The residue that gives this site much of its character is an arginine in a loop near the start of the target's chain. It is a fixed positive charge with a hydrophobic patch and an aspartate close by, so a binder has to satisfy charge and greasy surface side by side. The target is shikimate kinase from a Planctomycetaceae bacterium, an enzyme of the pathway that makes aromatic amino acids. Every structure and every binding effect described here was computed by a model; none was measured.

Target sequence: MNVVLIGYRGTGKSTVAERLSEKTKMPWVDADAALETLAGSSIKNIFSERGESAFRDLETTVLTDLIKRDEWILALGGGVILRPENRHTLTQTSPVFWLTAEVETIRSRLSQDPNTKQRRPKLTPGGGVDEIRELLEQRAPFYQQCADHTVATDEKTADAIADQIIERLKNIETLR

Starting binder, a minibinder of three helices: SEERLERLRELALEYIEIYGRLAANSEGIAGERAKEIYQIFFDFYENGEPFDELTEEEFKELFDDYIDEYIELFR

Modelled complex:
């Protein structure tokens, strides 16, 4: 049984996965890192050179590969739920945890490099809040479709979130 | 300088191609955003504004910031 984490970027999936790994002794993987290894290229270069559709093809390949593992913590990319075939794969996988956060929390976490960004006109003058909100509204039904459990991350440490997930894993075992 | 502006225009052509591909291969908000960025670099290539006072290094950093921001939002 794998432990699968989904959610938009800035919800702490990789940090939580690392803390889960420390507490459970299960290995963990970041799907975006696995994608870069498979491609032999950075996500930035894949988008720039080959476009979004090439990235999504690789994302599906990585998902298909990762779910063949057993007893792993899988931190999946924020867009993995965009393709219907990936949603089908995830609905056949259990347990899937959706890590959530408020729009402002996500924006704050994503914009934590103050030195470089303050020198440039921003493409998104509101810091991306409107874009993040709209993307979350579009993606939320897909996250909801795939998730067995939802865990709010606002104002919680990664340790607290990991402990909450572990408690839910124990309750799943008890209820079965 | 004219040499600097010509270097910036050469880079702009590369950036126009990148965002043109992103716009062509993306749907919805991502496609619309890619088209807006495409138009920004295209207008600079044609008219020299608003980046005509940037150094080559500053212009490359601007592109890196835009592409990073795009990917951060839409991946």

That arginine is the target's R9. Around it lie the target's D32 and a patch formed by I43, F47 and F55, with K44 on the same helix as I43 and F47. Further along are the acidic pair E131 and E134, the hydrophobic L135, and a loop carrying R120, P121 and L123. The starting binder met this surface with all three helices. Its C-terminal residue, R75, did the most varied work: it formed a salt bridge with the target's D32, lay against I43, F47 and F55, and made backbone hydrogen bonds to R56 and G79, all despite sitting close to the like-charged R9. Just before it, the backbones of the binder's L73 and F74 bonded to the target's Y8, R56 and R139. On helix 2, the binder's R33 paired with the target's E131, while I37 and I40 rested on L123. On helix 3, D64 and D68 paired with the target's K44.

The first mutant carried E61N. Binder residue E61 sits on helix 3 and had no steady contact with the target, so the substitution removed a negative charge at the margin of the interface. The calculation put the mutant level with the starting design, which remained the best design so far. N61 made no steady contact either, and that fits the flat result.

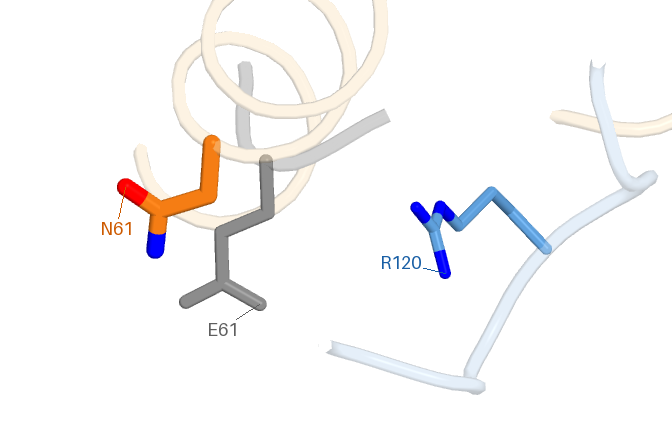
Close-up of E61N on the binder, with the old side chain in gray, the new one in orange and the target's R120 in blue. Throughout, dashed lines are the polar contacts of just the one model drawn; the text counts only contacts that most of the models share.

The next mutant combined E61H with R75F. The first changed the same non-contacting position; the second replaced the C-terminal arginine, with its salt bridge to the target's D32 and its packing against the hydrophobic patch, by an uncharged aromatic. The mutant scored below the starting design, which was kept. The model did not settle on a reliable placement for either new side chain. Phenylalanine cannot form a salt bridge with D32, which probably contributed, but the two substitutions were not tested apart.

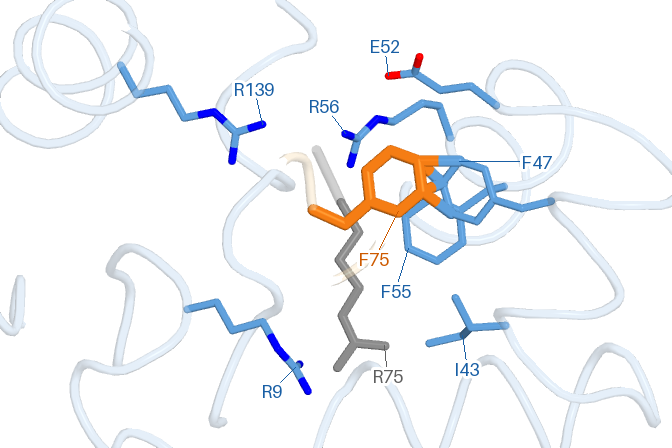
Close-up of R75F at the binder's C-terminus, with the target's R9, I43, F47, F55 and R56 among the residues drawn.

E72S came next. E72, near the end of helix 3, formed a salt bridge with the target's R9 and also lay against R9 and L110. Serine is small and uncharged, so this asked how much the pairing was worth. Predicted binding was essentially unchanged, and the starting design stayed in place. S72 kept only a hydrogen bond from its backbone to R9. The salt bridge therefore seems to have contributed little to the prediction, perhaps because such pairs often pay back much of their gain in lost contact with water.

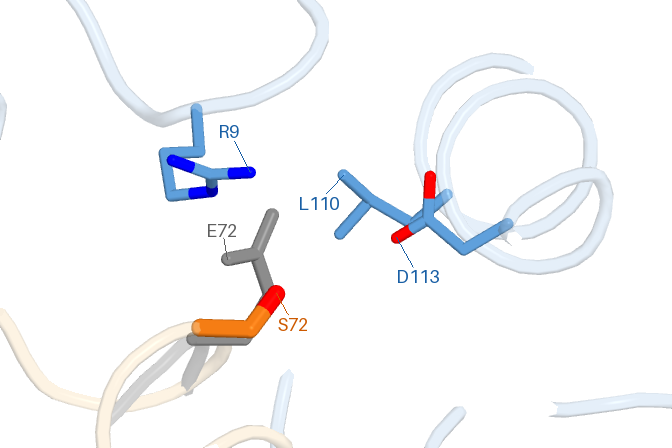
Close-up of E72S on the binder's third helix, with the target's R9, L110 and D113.

Two hydrophobic exchanges followed together, L22F and L62I. L22 on helix 1 rested on the target's F47, and L62 at the start of helix 3 lay against R120. The mutant was neither favored nor disfavored by the calculation, so nothing was carried forward. F22 reached S48 as well as F47, and I62 touched R119 as well as R120, but the binder's R75 lost its packing against I43 and F47. Those gains and losses may have offset each other.

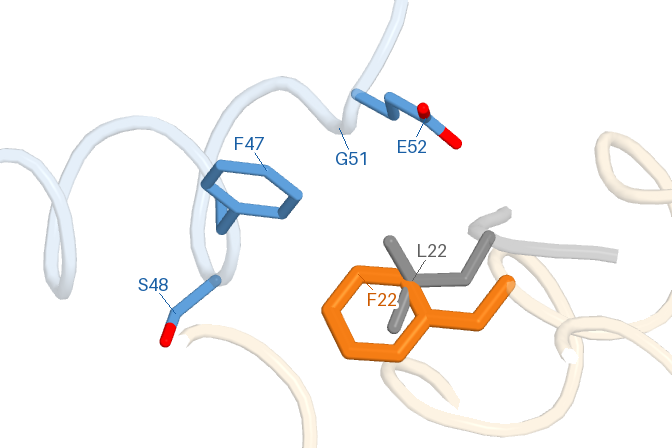
Close-up of L22F on the binder's first helix, with the target's F47, S48, G51 and E52.

The next mutant paired I29L with R33K, both on helix 2. I29 lay against the target's E134, and R33 held a salt bridge with E131. One substitution reshaped a hydrophobic side chain; the other exchanged one positive charge for another. Predicted binding was stronger, and this mutant became the best design so far. K33 kept the salt bridge with E131 and added a side-chain hydrogen bond to the backbone of L123, while L29 now touched L135 as well as E134. Lysine keeps the charge that suits E131, which is consistent with the gain, but the pair was tested only as a unit and neither half can claim the credit.

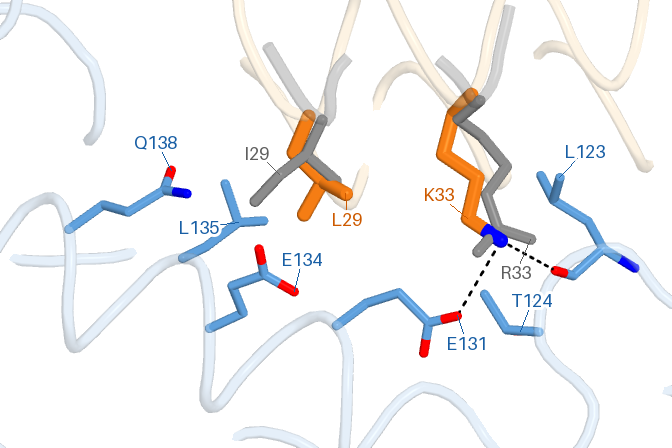
Close-up of I29L and R33K on the binder's second helix, with the target's L123, E131, E134 and L135 among the residues drawn.

I71W put a large aromatic into the hydrophobic face of helix 3, where I71 lay against the target's K44 and F47. The mutant scored level with the best design so far, which was retained. W71 did add contact with I43. Elsewhere, however, the binder's R21 and S26 lost their hydrogen bonds to S48 and E52, which may have cancelled the benefit of the larger surface.

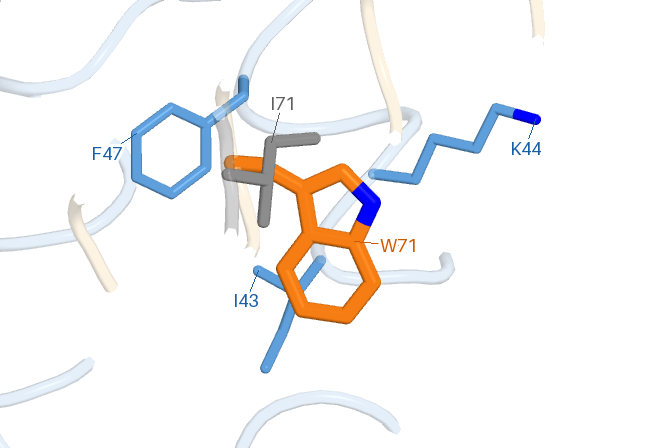
Close-up of I71W on the binder's third helix, with the target's I43, K44 and F47.

L73F and F74M were then made together at the end of helix 3. Both old residues used their backbones to hydrogen-bond to the target, L73 to Y8 and F74 to R56 and R139; their side chains lay against E131 and L135 respectively. The predicted effect was negative, and the mutant was set aside. The backbone bonds survived, and F73 gained contact with L135, but M74 no longer touched L135. K33 also lost its hydrogen bond to the backbone of L123. Losing an aromatic surface at 74 may have hurt, though the double change leaves that unproven.

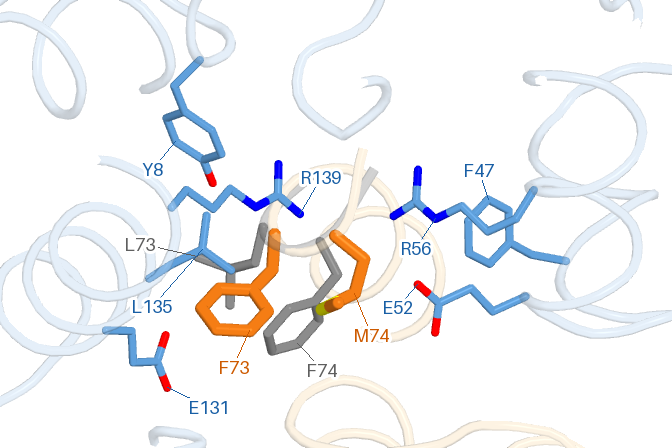
Close-up of L73F and F74M near the binder's C-terminus, with the target's Y8, R56, E131, L135 and R139 among the residues drawn.

L29E returned to helix 2. L29 lay against the target's E134 and L135, so this mutant placed a negative charge beside an acidic residue. The calculation saw no real difference, and L29 stayed. E29 remained against E134 despite the like charge and lost L135. Like charges should repel, but any penalty here was too small to show, perhaps because water screens it.

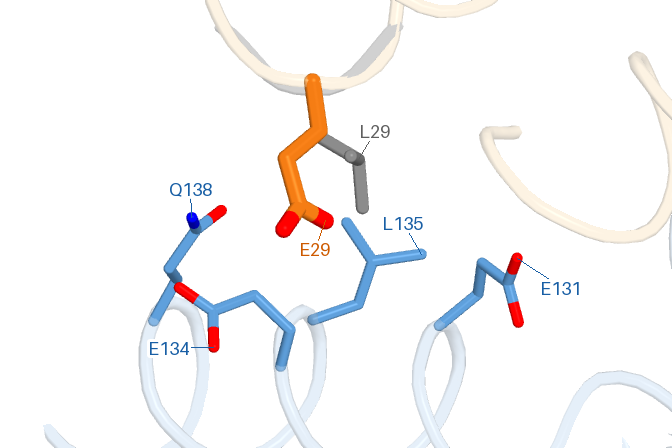
Close-up of L29E on the binder's second helix, with the target's E131, E134, L135 and Q138.

The following mutant joined N25Y to E58D. N25, at the end of helix 1, made only slight contact with the target's R50, E52 and S53. E58, on helix 3, formed a salt bridge with R119. Predicted binding held steady, and the best design so far was unchanged. Y25 added no more than a light touch on G51, while D58 lost its partner, plausibly because aspartate is shorter than glutamate.

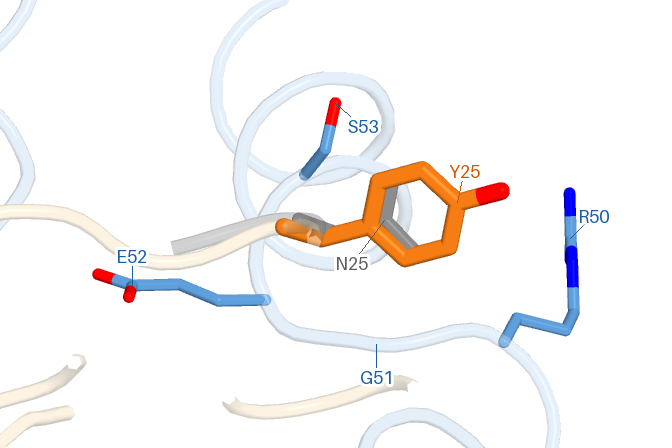
Close-up of N25Y on the binder's first helix, with the target's R50, G51, E52 and S53.

L54I altered a loop residue that had no steady contact with the target. The result was a tie, and L54 was kept. I54 had no steady contact either, so a similar hydrophobic of the same size had little opportunity to matter.

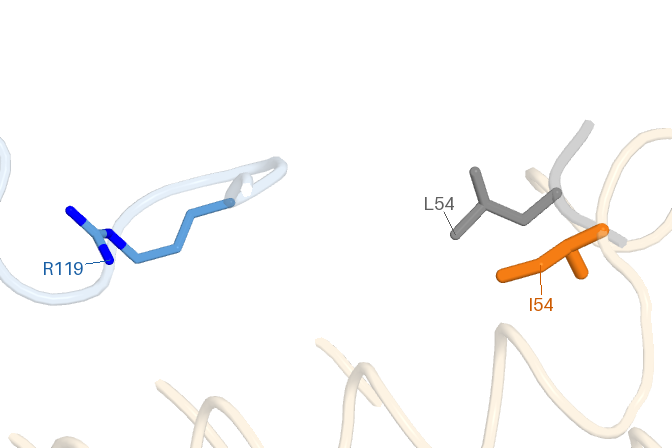
Close-up of L54I in a binder loop, with the target's R119.

L62Q exchanged a hydrophobic residue resting on the target's R120 for a polar one. It ranked alongside the best design so far and was not carried forward. Q62 had only light contact with R120 and P121. Small shifts nearby, including new contact between the binder's L54 and R120, may have made up for the loss.

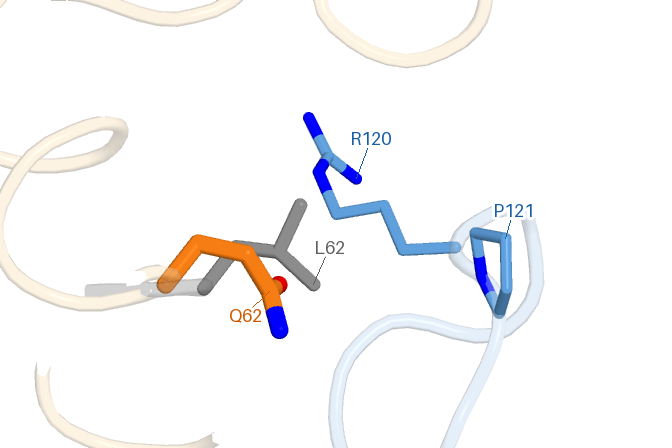
Close-up of L62Q at the start of the binder's third helix, with the target's R120 and P121.

N25E went back to the end of helix 1, where N25 had only its slight contacts with R50, E52 and S53. This time the new side chain was longer and negatively charged. The substitution was favored by the calculation, and the mutant became the best design so far. The side chain of E25 formed a hydrogen bond to the backbone of the target's E52, a likely reason for the gain. The binder's E69 also gained a salt bridge with R120, so the local bond may not be the whole explanation.

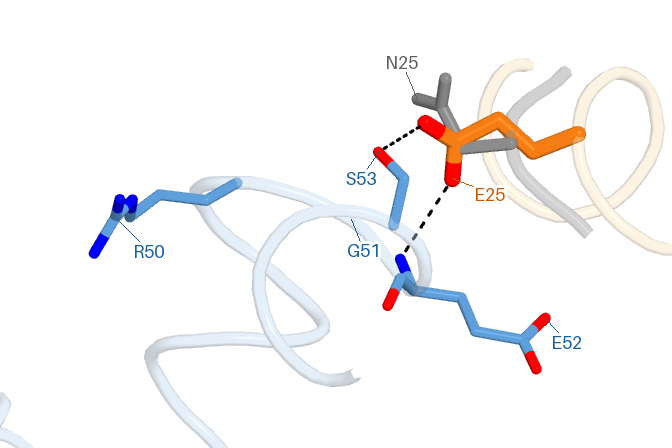
Close-up of N25E on the binder's first helix, with the target's R50, G51, E52 and S53.

L29N and K33N together replaced both earlier helix 2 substitutions with asparagine. L29 now lay against the target's E131 and E134; K33 had its salt bridge with E131 and its hydrogen bond to the backbone of L123. Predicted binding was far weaker, and the mutant was rejected. N29 formed a hydrogen bond to E134, but N33 had no steady contact. Asparagine is shorter than lysine and carries no charge, so loss of the K33 contacts is the likeliest cause, though the joint test cannot confirm it.

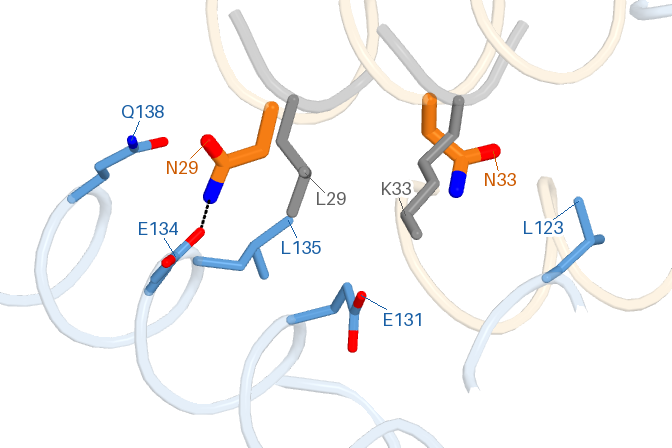
Close-up of L29N and K33N on the binder's second helix, with the target's L123, E131, E134, L135 and Q138.

D64T removed one of the two binder aspartates that paired with the target's K44. The mutant matched the best design so far, which was kept. T64 retained only a slight contact with K44. The neighboring D68 could still supply a negative charge there, which may be why the loss went unnoticed.

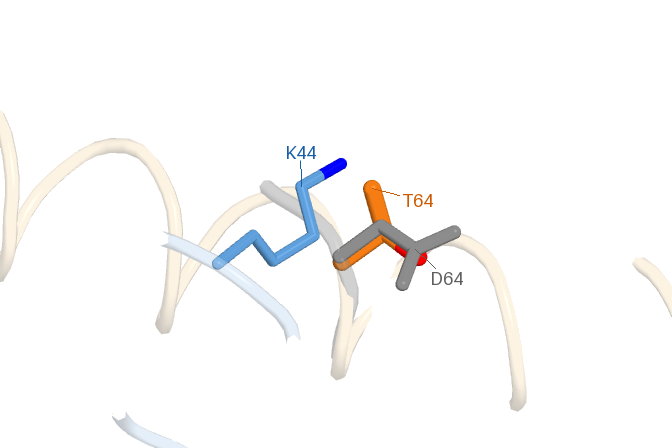
Close-up of D64T on the binder's third helix, with the target's K44.

E25L tested a hydrophobic side chain at the position where E25 bonded to the backbone of E52. It scored below the best design so far, and E25 stayed. L25 lay against the target's G51, but it cannot make a side-chain hydrogen bond, which probably accounts for at least part of the drop.

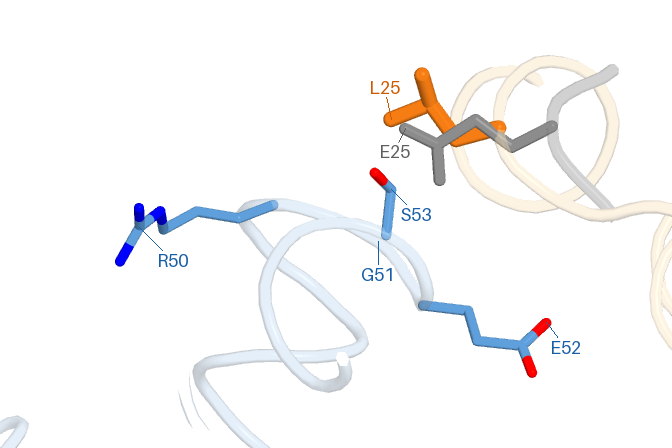
Close-up of E25L on the binder's first helix, with the target's R50, G51, E52 and S53.

E25M asked the same question with a longer, more flexible hydrophobic. Predicted binding was again weaker, and E25 was retained. M25 had only a light touch on R50, and the hydrogen bond to E52 was gone, in line with the same explanation.

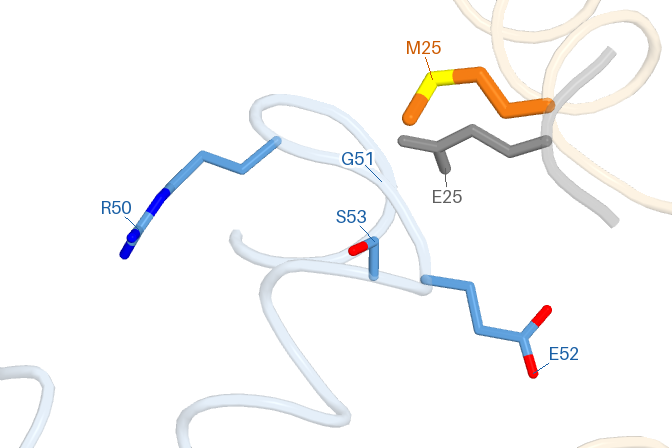
Close-up of E25M on the binder's first helix, with the target's R50, G51, E52 and S53.

I40M and F74W were combined next. I40 on helix 2 had slight contact with the target's P121, while F74 lay against L135 and bonded through its backbone to R56 and R139. The calculation disfavored the mutant, and neither substitution was carried forward. W74 kept all of those contacts, and M40 merely exchanged one slight contact for another, with L123. R75 lost its packing on F47, but the contacts do not clearly explain the result.

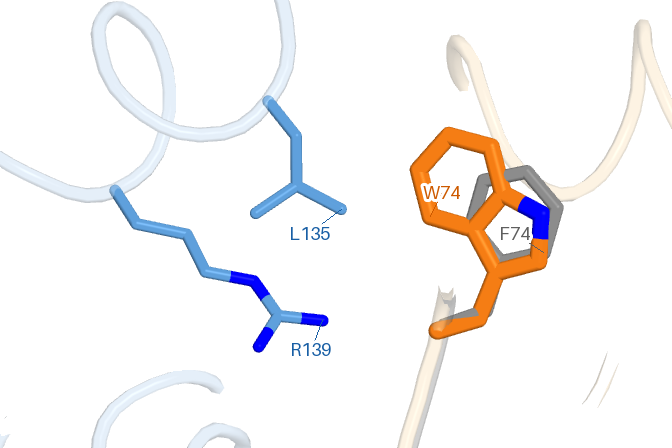
Close-up of F74W near the binder's C-terminus, with the target's L135 and R139.

The last mutant joined D65A to I67L on helix 3. D65 had slight contact with the target's R120, and I67 lay against K44. The predicted effect was positive, and the mutant became the best design so far. A65 still had slight contact with R120 and L67 still lay against K44, so the contacts give no clear reason for the gain, and it cannot be divided between the two.

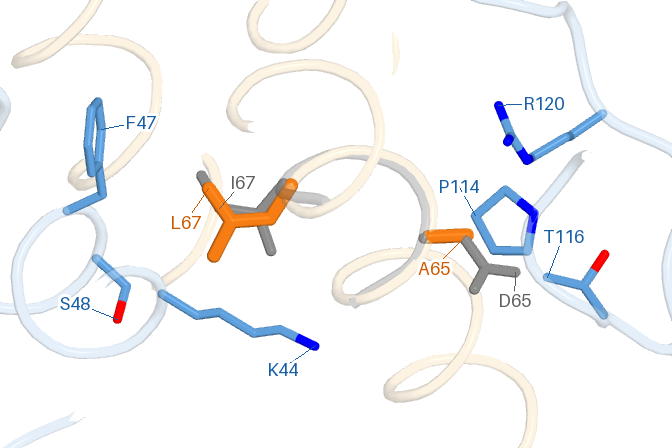
Close-up of D65A and I67L on the binder's third helix, with the target's K44 and R120 among the residues drawn.

This last mutant is the best overall. It carries N25E, I29L, R33K, D65A and I67L, and its predicted binding is far stronger than that of the starting design.

Final binder: SEERLERLRELALEYIEIYGRLAAESEGLAGEKAKEIYQIFFDFYENGEPFDELTEEEFKELFDAYLDEYIELFR

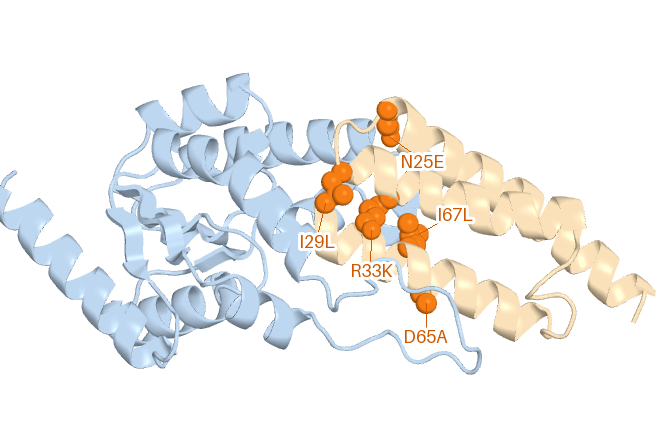
The whole final complex, with the target in pale blue, the binder in pale orange, and the side chains that differ from the starting design as orange spheres.

For the next binder, the predictions favor a polar, acidic anchor at position 25. Glutamate there was the clearest single gain, reaching the backbone of the target's E52; leucine and methionine were both worse, and tyrosine, tested alongside E58D, brought no improvement over asparagine. At position 33 they favor a long, positively charged side chain facing E131. Lysine arrived in a favorable pair and asparagine in a very poor one, so the case is strong but not isolated. Position 29 looks tolerant, since glutamate did as well as leucine there.

At the C-terminus, the safest course is to keep R75 for D32 and the hydrophobic patch, and F74 against L135. Changes at both positions were predicted to be harmful, though always alongside another substitution. Along helix 3, the hydrophobic residues at 67 and 71 suit K44 and F47, but tryptophan at 71 brought no gain. Single losses of charge at 64 and 72 were tolerated, so the pairings with K44 and R9 appear useful but not decisive. Position 62 accepted both isoleucine, tested with L22F, and glutamine, and is unlikely to repay much effort. What to avoid, on this evidence, is a hydrophobic side chain at 25, the loss of positive charge at 33, and casual changes to the last two residues.